# Designing a nanobody against CheW

The target was CheW from Bacillota, a protein that couples chemoreceptors to the kinase CheA in bacterial chemotaxis. The site was a patch of strands, loops and a short helical stretch, with hydrophobic and charged side chains lying close together.

Target sequence: MKRIVIFGLGSELYGMDIYELQEIIRMVEITRIPKAPSFIEGVINLRGKVIPIIDLKKKFGIVGDENSSERRIIVANIGEQKAGLIVDHVSEVTTVRDEDIEQPPAVLGLESRFISGLAKLGERIVILLKADEILNAMEKKELKNLSEEETNDEASQNI

The binder was a nanobody (VHH) of 122 residues.

Starting sequence: QVQLQESGGGSVQPGGSLTLSCAASGYTLSNNWMGWFRQAPGKENEGVAAISWSDGDTTYADSVKGRFTISRDNAKDTVYLRMNSLKPEDTAIYYCASFFDFDFNEDLVSYWGQGTQVTVSS

Predicted structure:
């Protein structure tokens, strides 16, 4: 059995293991970072800690309604880092039996390594994500490199 | 598997005090909110008080502000609800909860305790 949080992106439902999450917050003002990769919306200050923000619809190429008041930020552990994931809404926390989880179709290939399975919950299909696979190794490095450029001083700016 | 165990419930007279405790076991992540909901007879479940596991921020329902204090012992993985100036309206089953959202959205509760009865009567 696995406990998941269910959230929406576009017209589809997604799920993530609750042990990968820290908290869910309402939308707050996002500070844009110059020269950030396109998958990065910016950063927020969460109780004194800087948290990078990723718009999951943009990351996955999902077209949808951008002006929902139900949008939330899921603060999750992605590898050894924390990041905020913008989602269209968060529905519930529920339990999924292992027997109700199917392997993703093989046709999805390498571009969908972040999908761990498809859960059937009554008549609903929930696409299960691996939080630490949402960013590939290169994307995680790009975020780290951006943070290093933002911490430079005047003397190191011209190197 | 996370388990939440409440204790400290009971009967008191109006104006009295009671302290509830909730011990968490099997819990390996400490970044969630923990706190208390209550359900009075014939009423909907309502949030009472919550404390952030990571930084100790607190929130309270308006009906209990100034009378109830939530606190936490990180070494014991235990939260406490000190209830002072109790009123008959505080009579309810009090549930410990672990959840992600400080606005008391019960659909986002990860784990519930079994509940402990608090009765305030003259």
């Amino acid at each position: 059995m696995k406990r998941i949080v269910i959230f929406g992106l576009g017209s589809e439902l997604y799920g993530m293991d609750i042990y990968e999450l820290q908290e869910i917050i309402r939308m707050v003002e996002i500070t844009r970072i110059p020269k950030a990769p396109s998958f990065i919306e910016g950063v927020i200050n969460l109780r004194g800690k800087v948290i990078p923000i990723i718009d999951l619809k943009k990351k996955f190429g999902i077209v949808g309604d951008e002006n929902s008041s139900e949008r939330r930020i899921i603060v999750a552990n992605i590898g050894e880092q924390k990041a905020g994931l913008i989602v269209d809404h968060v529905s519930e926390v529920t339990t999924v039996r292992d027997e109700d989880i199917e392997q993703p179709p093989a046709v999805l290939g390498l571009e969908s390594r972040f999908i761990s399975g498809l859960a059937k919950l009554g008549e609903r299909i929930v696409i299960l994500l691996k939080a630490d696979e949402i960013l590939n190794a290169m994307e995680k490095k790009e975020l780290k490199n951006l943070s290093e450029e933002e911490t430079n001083d005047e003397a190191s700016q011209n190197i | 598997q996370v388990q939440l165990q409440e204790s400290g419930g009971g009967s008191v007279q109006p104006g009295g005090s009671l302290t509830l405790s909730c011990a968490a076991s099997g819990y390996t992540l400490s970044n969630n909110w923990m706190g208390w909901f209550r359900q009075a007879p014939g009423k909907e479940n309502e949030g009472v008080a919550a404390i952030s596991w990571s930084d100790g921020d607190t929130t309270y329902a308006d009906s209990v502000k100034g009378r109830f204090t939530i606190s936490r012992d990180n070494a014991k993985d235990t939260v406490y609800l000190r209830m002072n100036s109790l009123k008959p309206e505080d009579t309810a089953i009090y549930y410990c909860a672990s959840f992600f959202d400080f606005d008391f959205n019960e659909d986002l509760v990860s784990y519930w305790g079994q509940g402990t009865q608090v009765t305030v009567s003259s």

Residues were numbered sequentially along each chain, without an antibody numbering scheme. All structures and effects on binding were computed with a model, and none was measured. Each mutant was compared with the parent sequence, the best design up to that point.

1. The mutant combined N32Y in CDR1 with D103E in CDR3. N32 had only grazed the target's Q22, while D103 formed a salt bridge with the target's R26. The pair ranked better and became the parent sequence. Y32 lay against the target's Q22, E23 and R47, with a backbone-to-backbone hydrogen bond to Q22 and a hydrogen bond to R47. E103 kept the salt bridge and also rested against R26. Both longer side chains probably reached the target more easily, but their contributions were not separated.

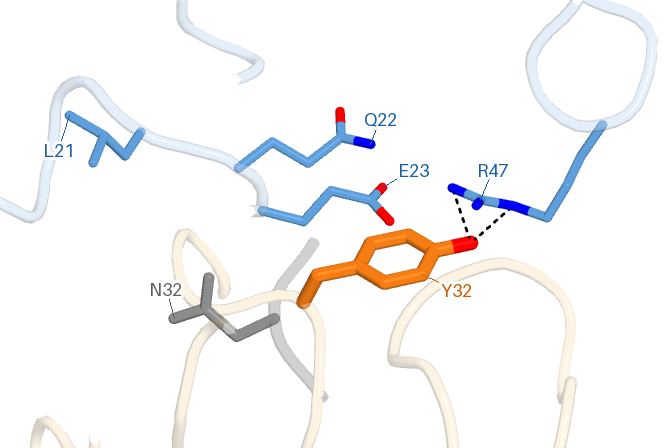
N32Y near the target's L21, Q22, E23 and R47, with the old side chain in gray, the new one in orange and target residues in blue. In every panel, a dashed line is a polar contact in that particular model; the text follows the consensus of the predictions, so the two can differ.

2. F100S changed a CDR3 residue that touched the target's V5, I18, L21, Q22, E23, I24 and V93 and shared a backbone hydrogen bond with I24. Predicted binding was sharply reduced, and the replacement was dropped. No reliable pose emerged. A small polar serine probably could not fill this largely hydrophobic patch.

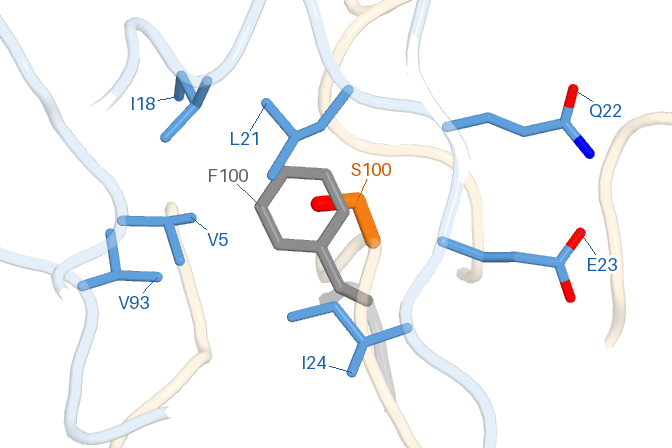
F100S laid onto the earlier design's pose, with the target's V5, I18, L21, Q22, E23, I24 and V93.

3. S110N replaced a CDR3 serine whose backbone hydrogen-bonded to the target's R3. The mutant scored below the parent sequence and was set aside. N110 kept that bond and added another to R3, but Y32 lost its hydrogen bonds to the target's Q22 and R47, and the binder's S30 left the target's Y19. The larger side chain may have shifted the binder at the expense of CDR1.

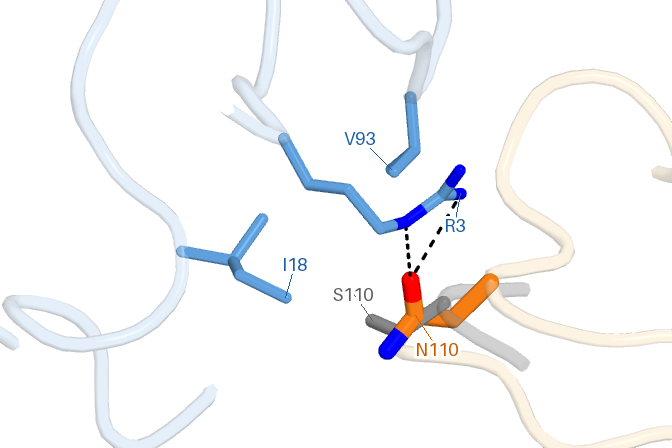
S110N beside the target's R3, I18 and V93.

4. Y32M was paired with L108I in CDR3. Y32 had engaged the target's Q22, E23 and R47, and L108 had covered its I24, V90, E92 and V93. The mutant ranked far worse and was discarded. The model could not place it with confidence. Methionine lacks tyrosine's ring and hydroxyl, and isoleucine branches closer to the backbone than leucine, so either change could have been responsible.

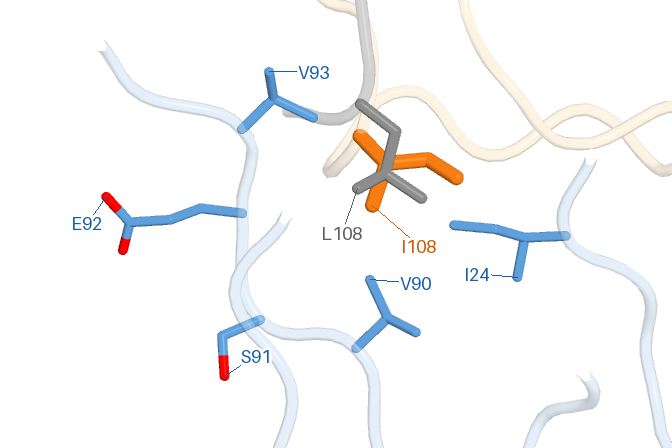
L108I with the target's I24, V90, S91, E92 and V93.

5. S30M altered a CDR1 serine that rested against the target's Y19. This replacement was predicted to weaken binding greatly, and S30 stayed. There was no dependable pose to inspect, though the position may have had too little room for a longer side chain.

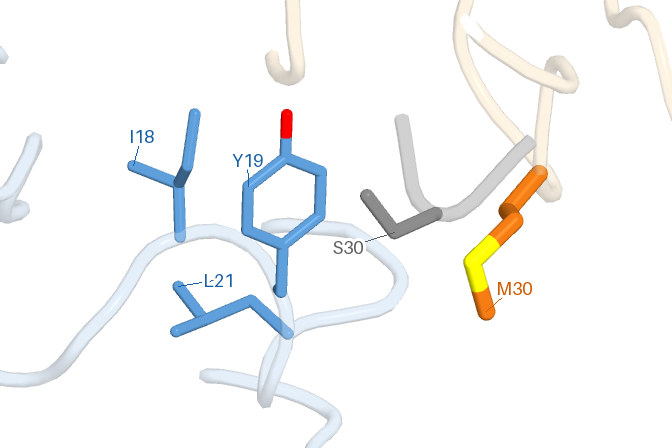
S30M near the target's I18, Y19 and L21.

6. In Y111Q, the outgoing CDR3 tyrosine lay against the target's R3 and I18 and hydrogen-bonded to its Y19. The mutant ranked worse and was not kept. Q111 made no lasting contact. The backbone bond between Y32 and the target's Q22 also disappeared, as did a salt bridge between the binder's D57 and the target's R47. A flexible amide was probably a poor substitute for a broad aromatic face.

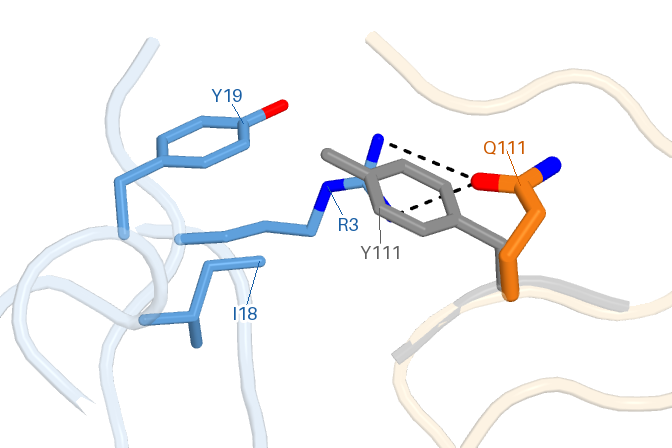
Y111Q beside the target's R3, I18 and Y19.

7. S110K put lysine in place of the serine whose backbone bonded to the target's R3. It scored far below the parent sequence, which was retained. The prediction gave no trustworthy pose. A long, positive side chain near R3 could have caused both crowding and repulsion.

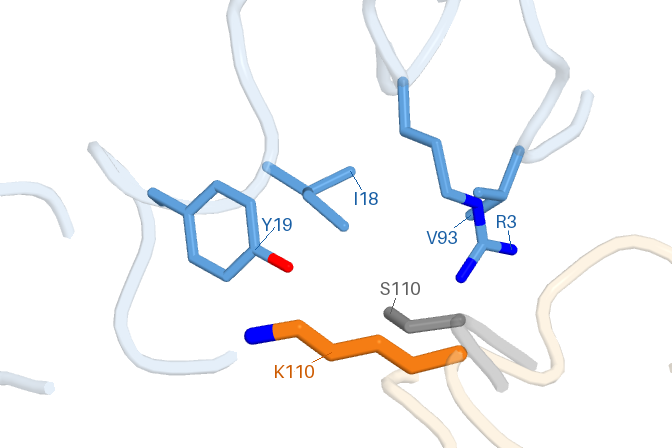
S110K with the target's R3, I18, Y19 and V93.

8. D107R and Y111F were made together in CDR3. D107 had touched the target's E92 and shared a backbone hydrogen bond with its V93, while Y111 had contacted its R3, I18 and Y19. Predicted binding was improved, and both replacements entered the parent sequence. R107 kept the same contacts while removing a negative charge from beside E92. F111 gave up the hydrogen bond to Y19 but lay against R3, I18 and Y19, suggesting that the ring mattered more than the hydroxyl.

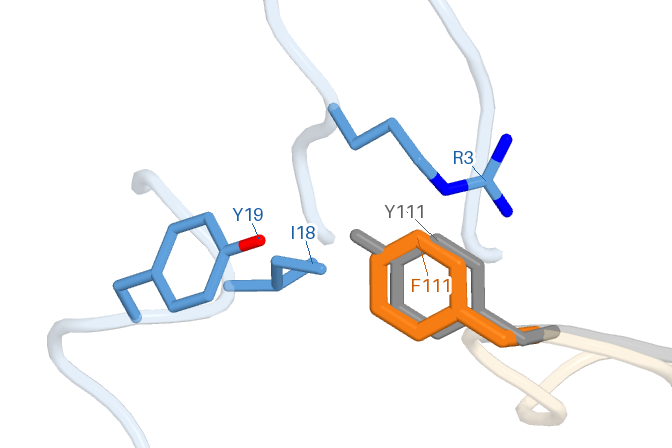
Y111F against the target's R3, I18 and Y19.

9. R107D restored aspartate while keeping F111. The arginine had touched the target's E92 and bonded through its backbone to the target's V93. The reversal ranked worse, so R107 remained. D107 made the same contacts, which left charge as the likely explanation: a positive side chain should suit E92 better than a negative one. This comparison isolated a benefit from R107, but did not establish whether F111 helped on its own.

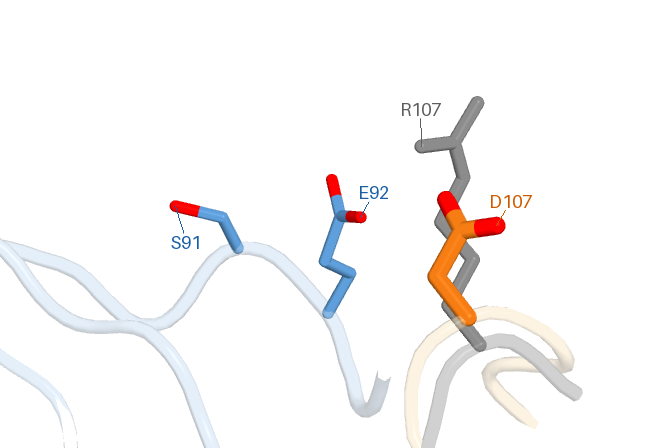
R107D beside the target's S91 and E92.

10. S30D changed a serine that now only brushed the target's Y19, L21 and Q22. Predicted binding was reduced, and the mutant was left behind. D30 retained just a faint contact with Q22, while the binder's F102 gained contact with the target's R26. These small changes explained little, although this result and S30M both fitted a preference for a small, uncharged residue.

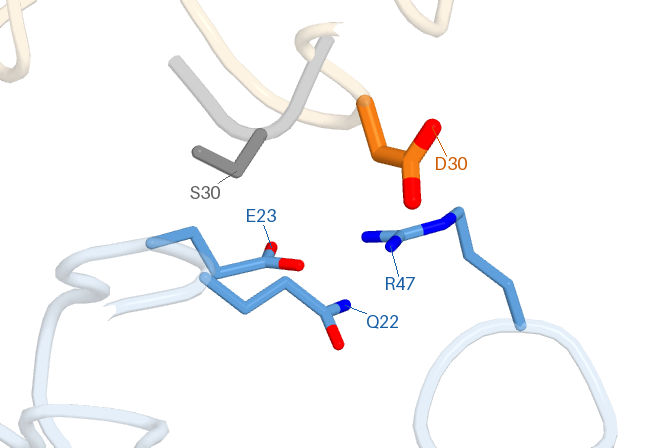
S30D with the old binder laid onto the new pose, showing the target's Q22, E23 and R47.

11. D57F in CDR2 was combined with D101Y in CDR3. D57 had no persistent target contact in this parent sequence, and D101 only skimmed the target's I24. The mutant scored below the parent sequence and went no further. F57 remained out of steady contact, whereas Y101 touched the target's I24, I25 and R72 and hydrogen-bonded to R72. R107 gained a salt bridge with the target's E92, but F100 lost the target's V93. The contacts did not clearly explain the decline, and neither replacement could be blamed alone.

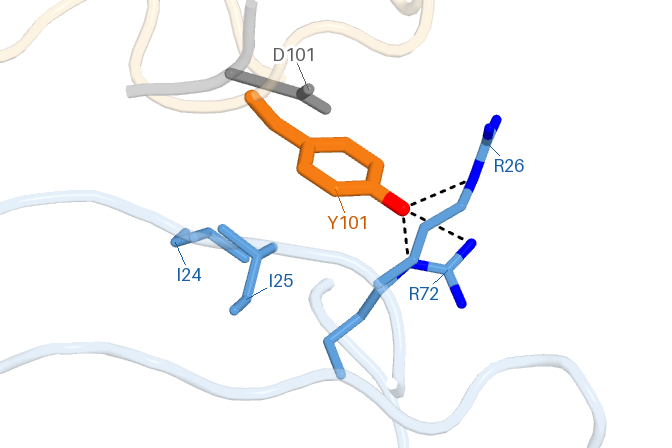
D101Y with the target's I24, I25, R26 and R72.

12. Y27M replaced a CDR1 tyrosine that leaned on the target's Y19. The change was predicted to weaken binding, so Y27 stayed. M27 held no stable contact, and F100 lost its backbone bond to the target's I24. The aromatic pairing may have helped to position the rest of the binder.

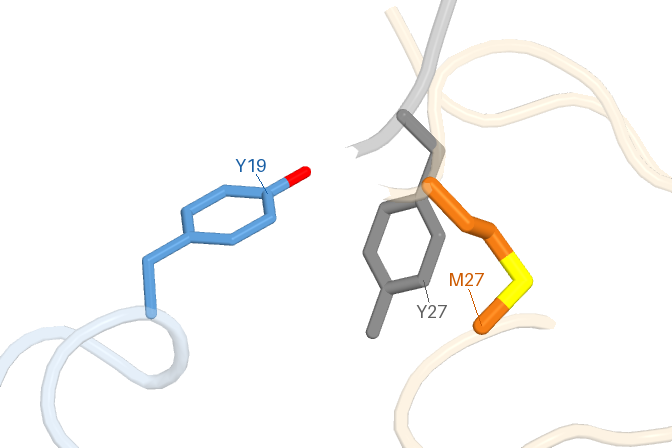
Y27M near the target's Y19.

13. F100L exchanged the phenylalanine that spanned the target's V5, I18, L21, Q22, E23, I24 and V93. The mutant scored above the parent sequence and took its place. L100 touched only L21, E23 and I24, but preserved the backbone bond to I24, and R107 formed a salt bridge with the target's E92. Taken with F100S, this suggested that the position needed hydrophobic bulk, and that leucine supplied it with an easier fit than the rigid ring.

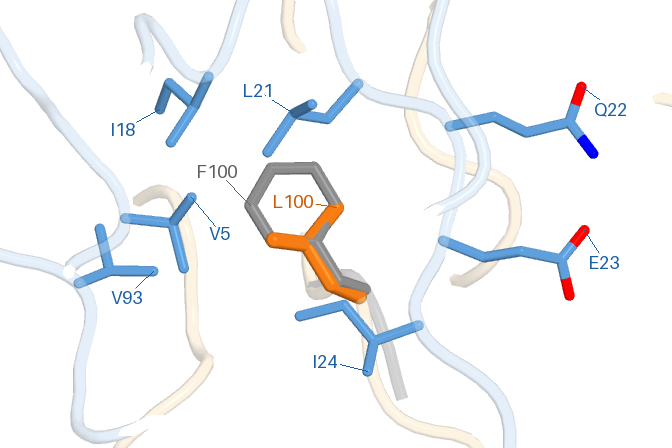
F100L with the target's V5, I18, L21, Q22, E23, I24 and V93.

14. S110K was made again, now in the parent sequence carrying L100, R107 and F111. S110 still bonded through its backbone to the target's R3. The mutant ranked worse, and serine was kept. This time a pose was obtained, in which K110 retained that bond and touched the target's I18. However, Y32 lost its backbone bond to the target's Q22, and L100 lost the target's E23. As with asparagine, added bulk here seemed to disturb contacts elsewhere.

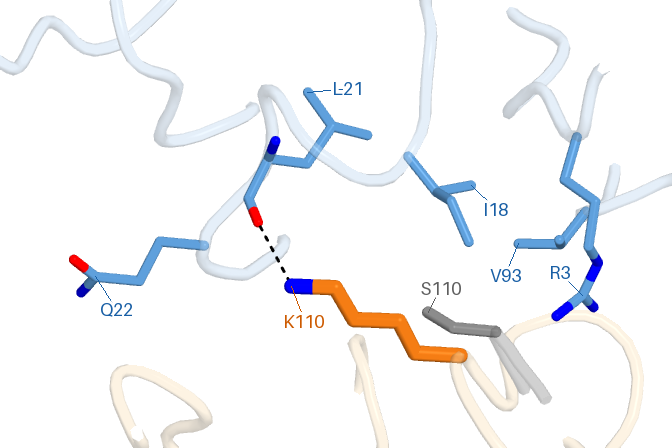
S110K with the target's R3, I18, L21, Q22 and V93.

15. F102S replaced a CDR3 phenylalanine that lay against the target's R26. Predicted binding was improved, and the replacement was adopted. S102 itself had no steady target contact. Instead, the binder's framework residue V2 reached the target's Y19, and its S30 and N31 gained hydrogen bonds to the backbone of the target's L21 and I18, respectively. Removing the ring may have let CDR1 settle closer.

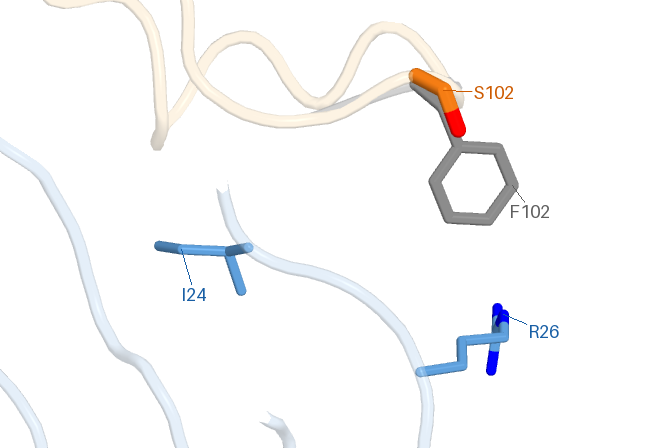
F102S near the target's I24 and R26.

The last mutant was the best overall, carrying N32Y, F100L, F102S, D103E, D107R and Y111F. It ranked far better than the starting design, and its interface was predicted with confidence.

Final sequence: QVQLQESGGGSVQPGGSLTLSCAASGYTLSNYWMGWFRQAPGKENEGVAAISWSDGDTTYADSVKGRFTISRDNAKDTVYLRMNSLKPEDTAIYYCASFLDSEFNERLVSFWGQGTQVTVSS

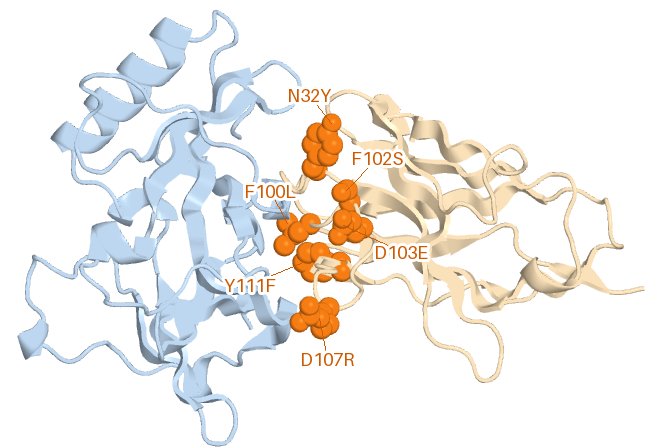
The whole final complex, with the target in pale blue, the binder in pale orange and side chains that differ from the start as orange spheres.

The predictions favored an interface built on backbone hydrogen bonds from binder positions 32, 100, 107 and 110 to the target's Q22, I24, V93 and R3, respectively. Leucine suited position 100, beside the target's L21 and I24, and aromatic rings suited positions 27 and 111, around its Y19. The best design also placed Y32 along the target's Q22, E23 and R47 and L108 against its I24 and E92, although neither was tested alone. Charges were complementary, with the binder's R107 near the target's E92, and its D55 and E103 paired with the target's R47 and R26.

Serine was preferred at binder positions 30, 102 and 110. The predictions argued against larger or charged residues at 30 and 110, a small polar residue at 100, an acid at 107, and loss of the rings at 27 and 111. Extra contacts at a replaced residue did not ensure a better rank, especially when contacts elsewhere were lost.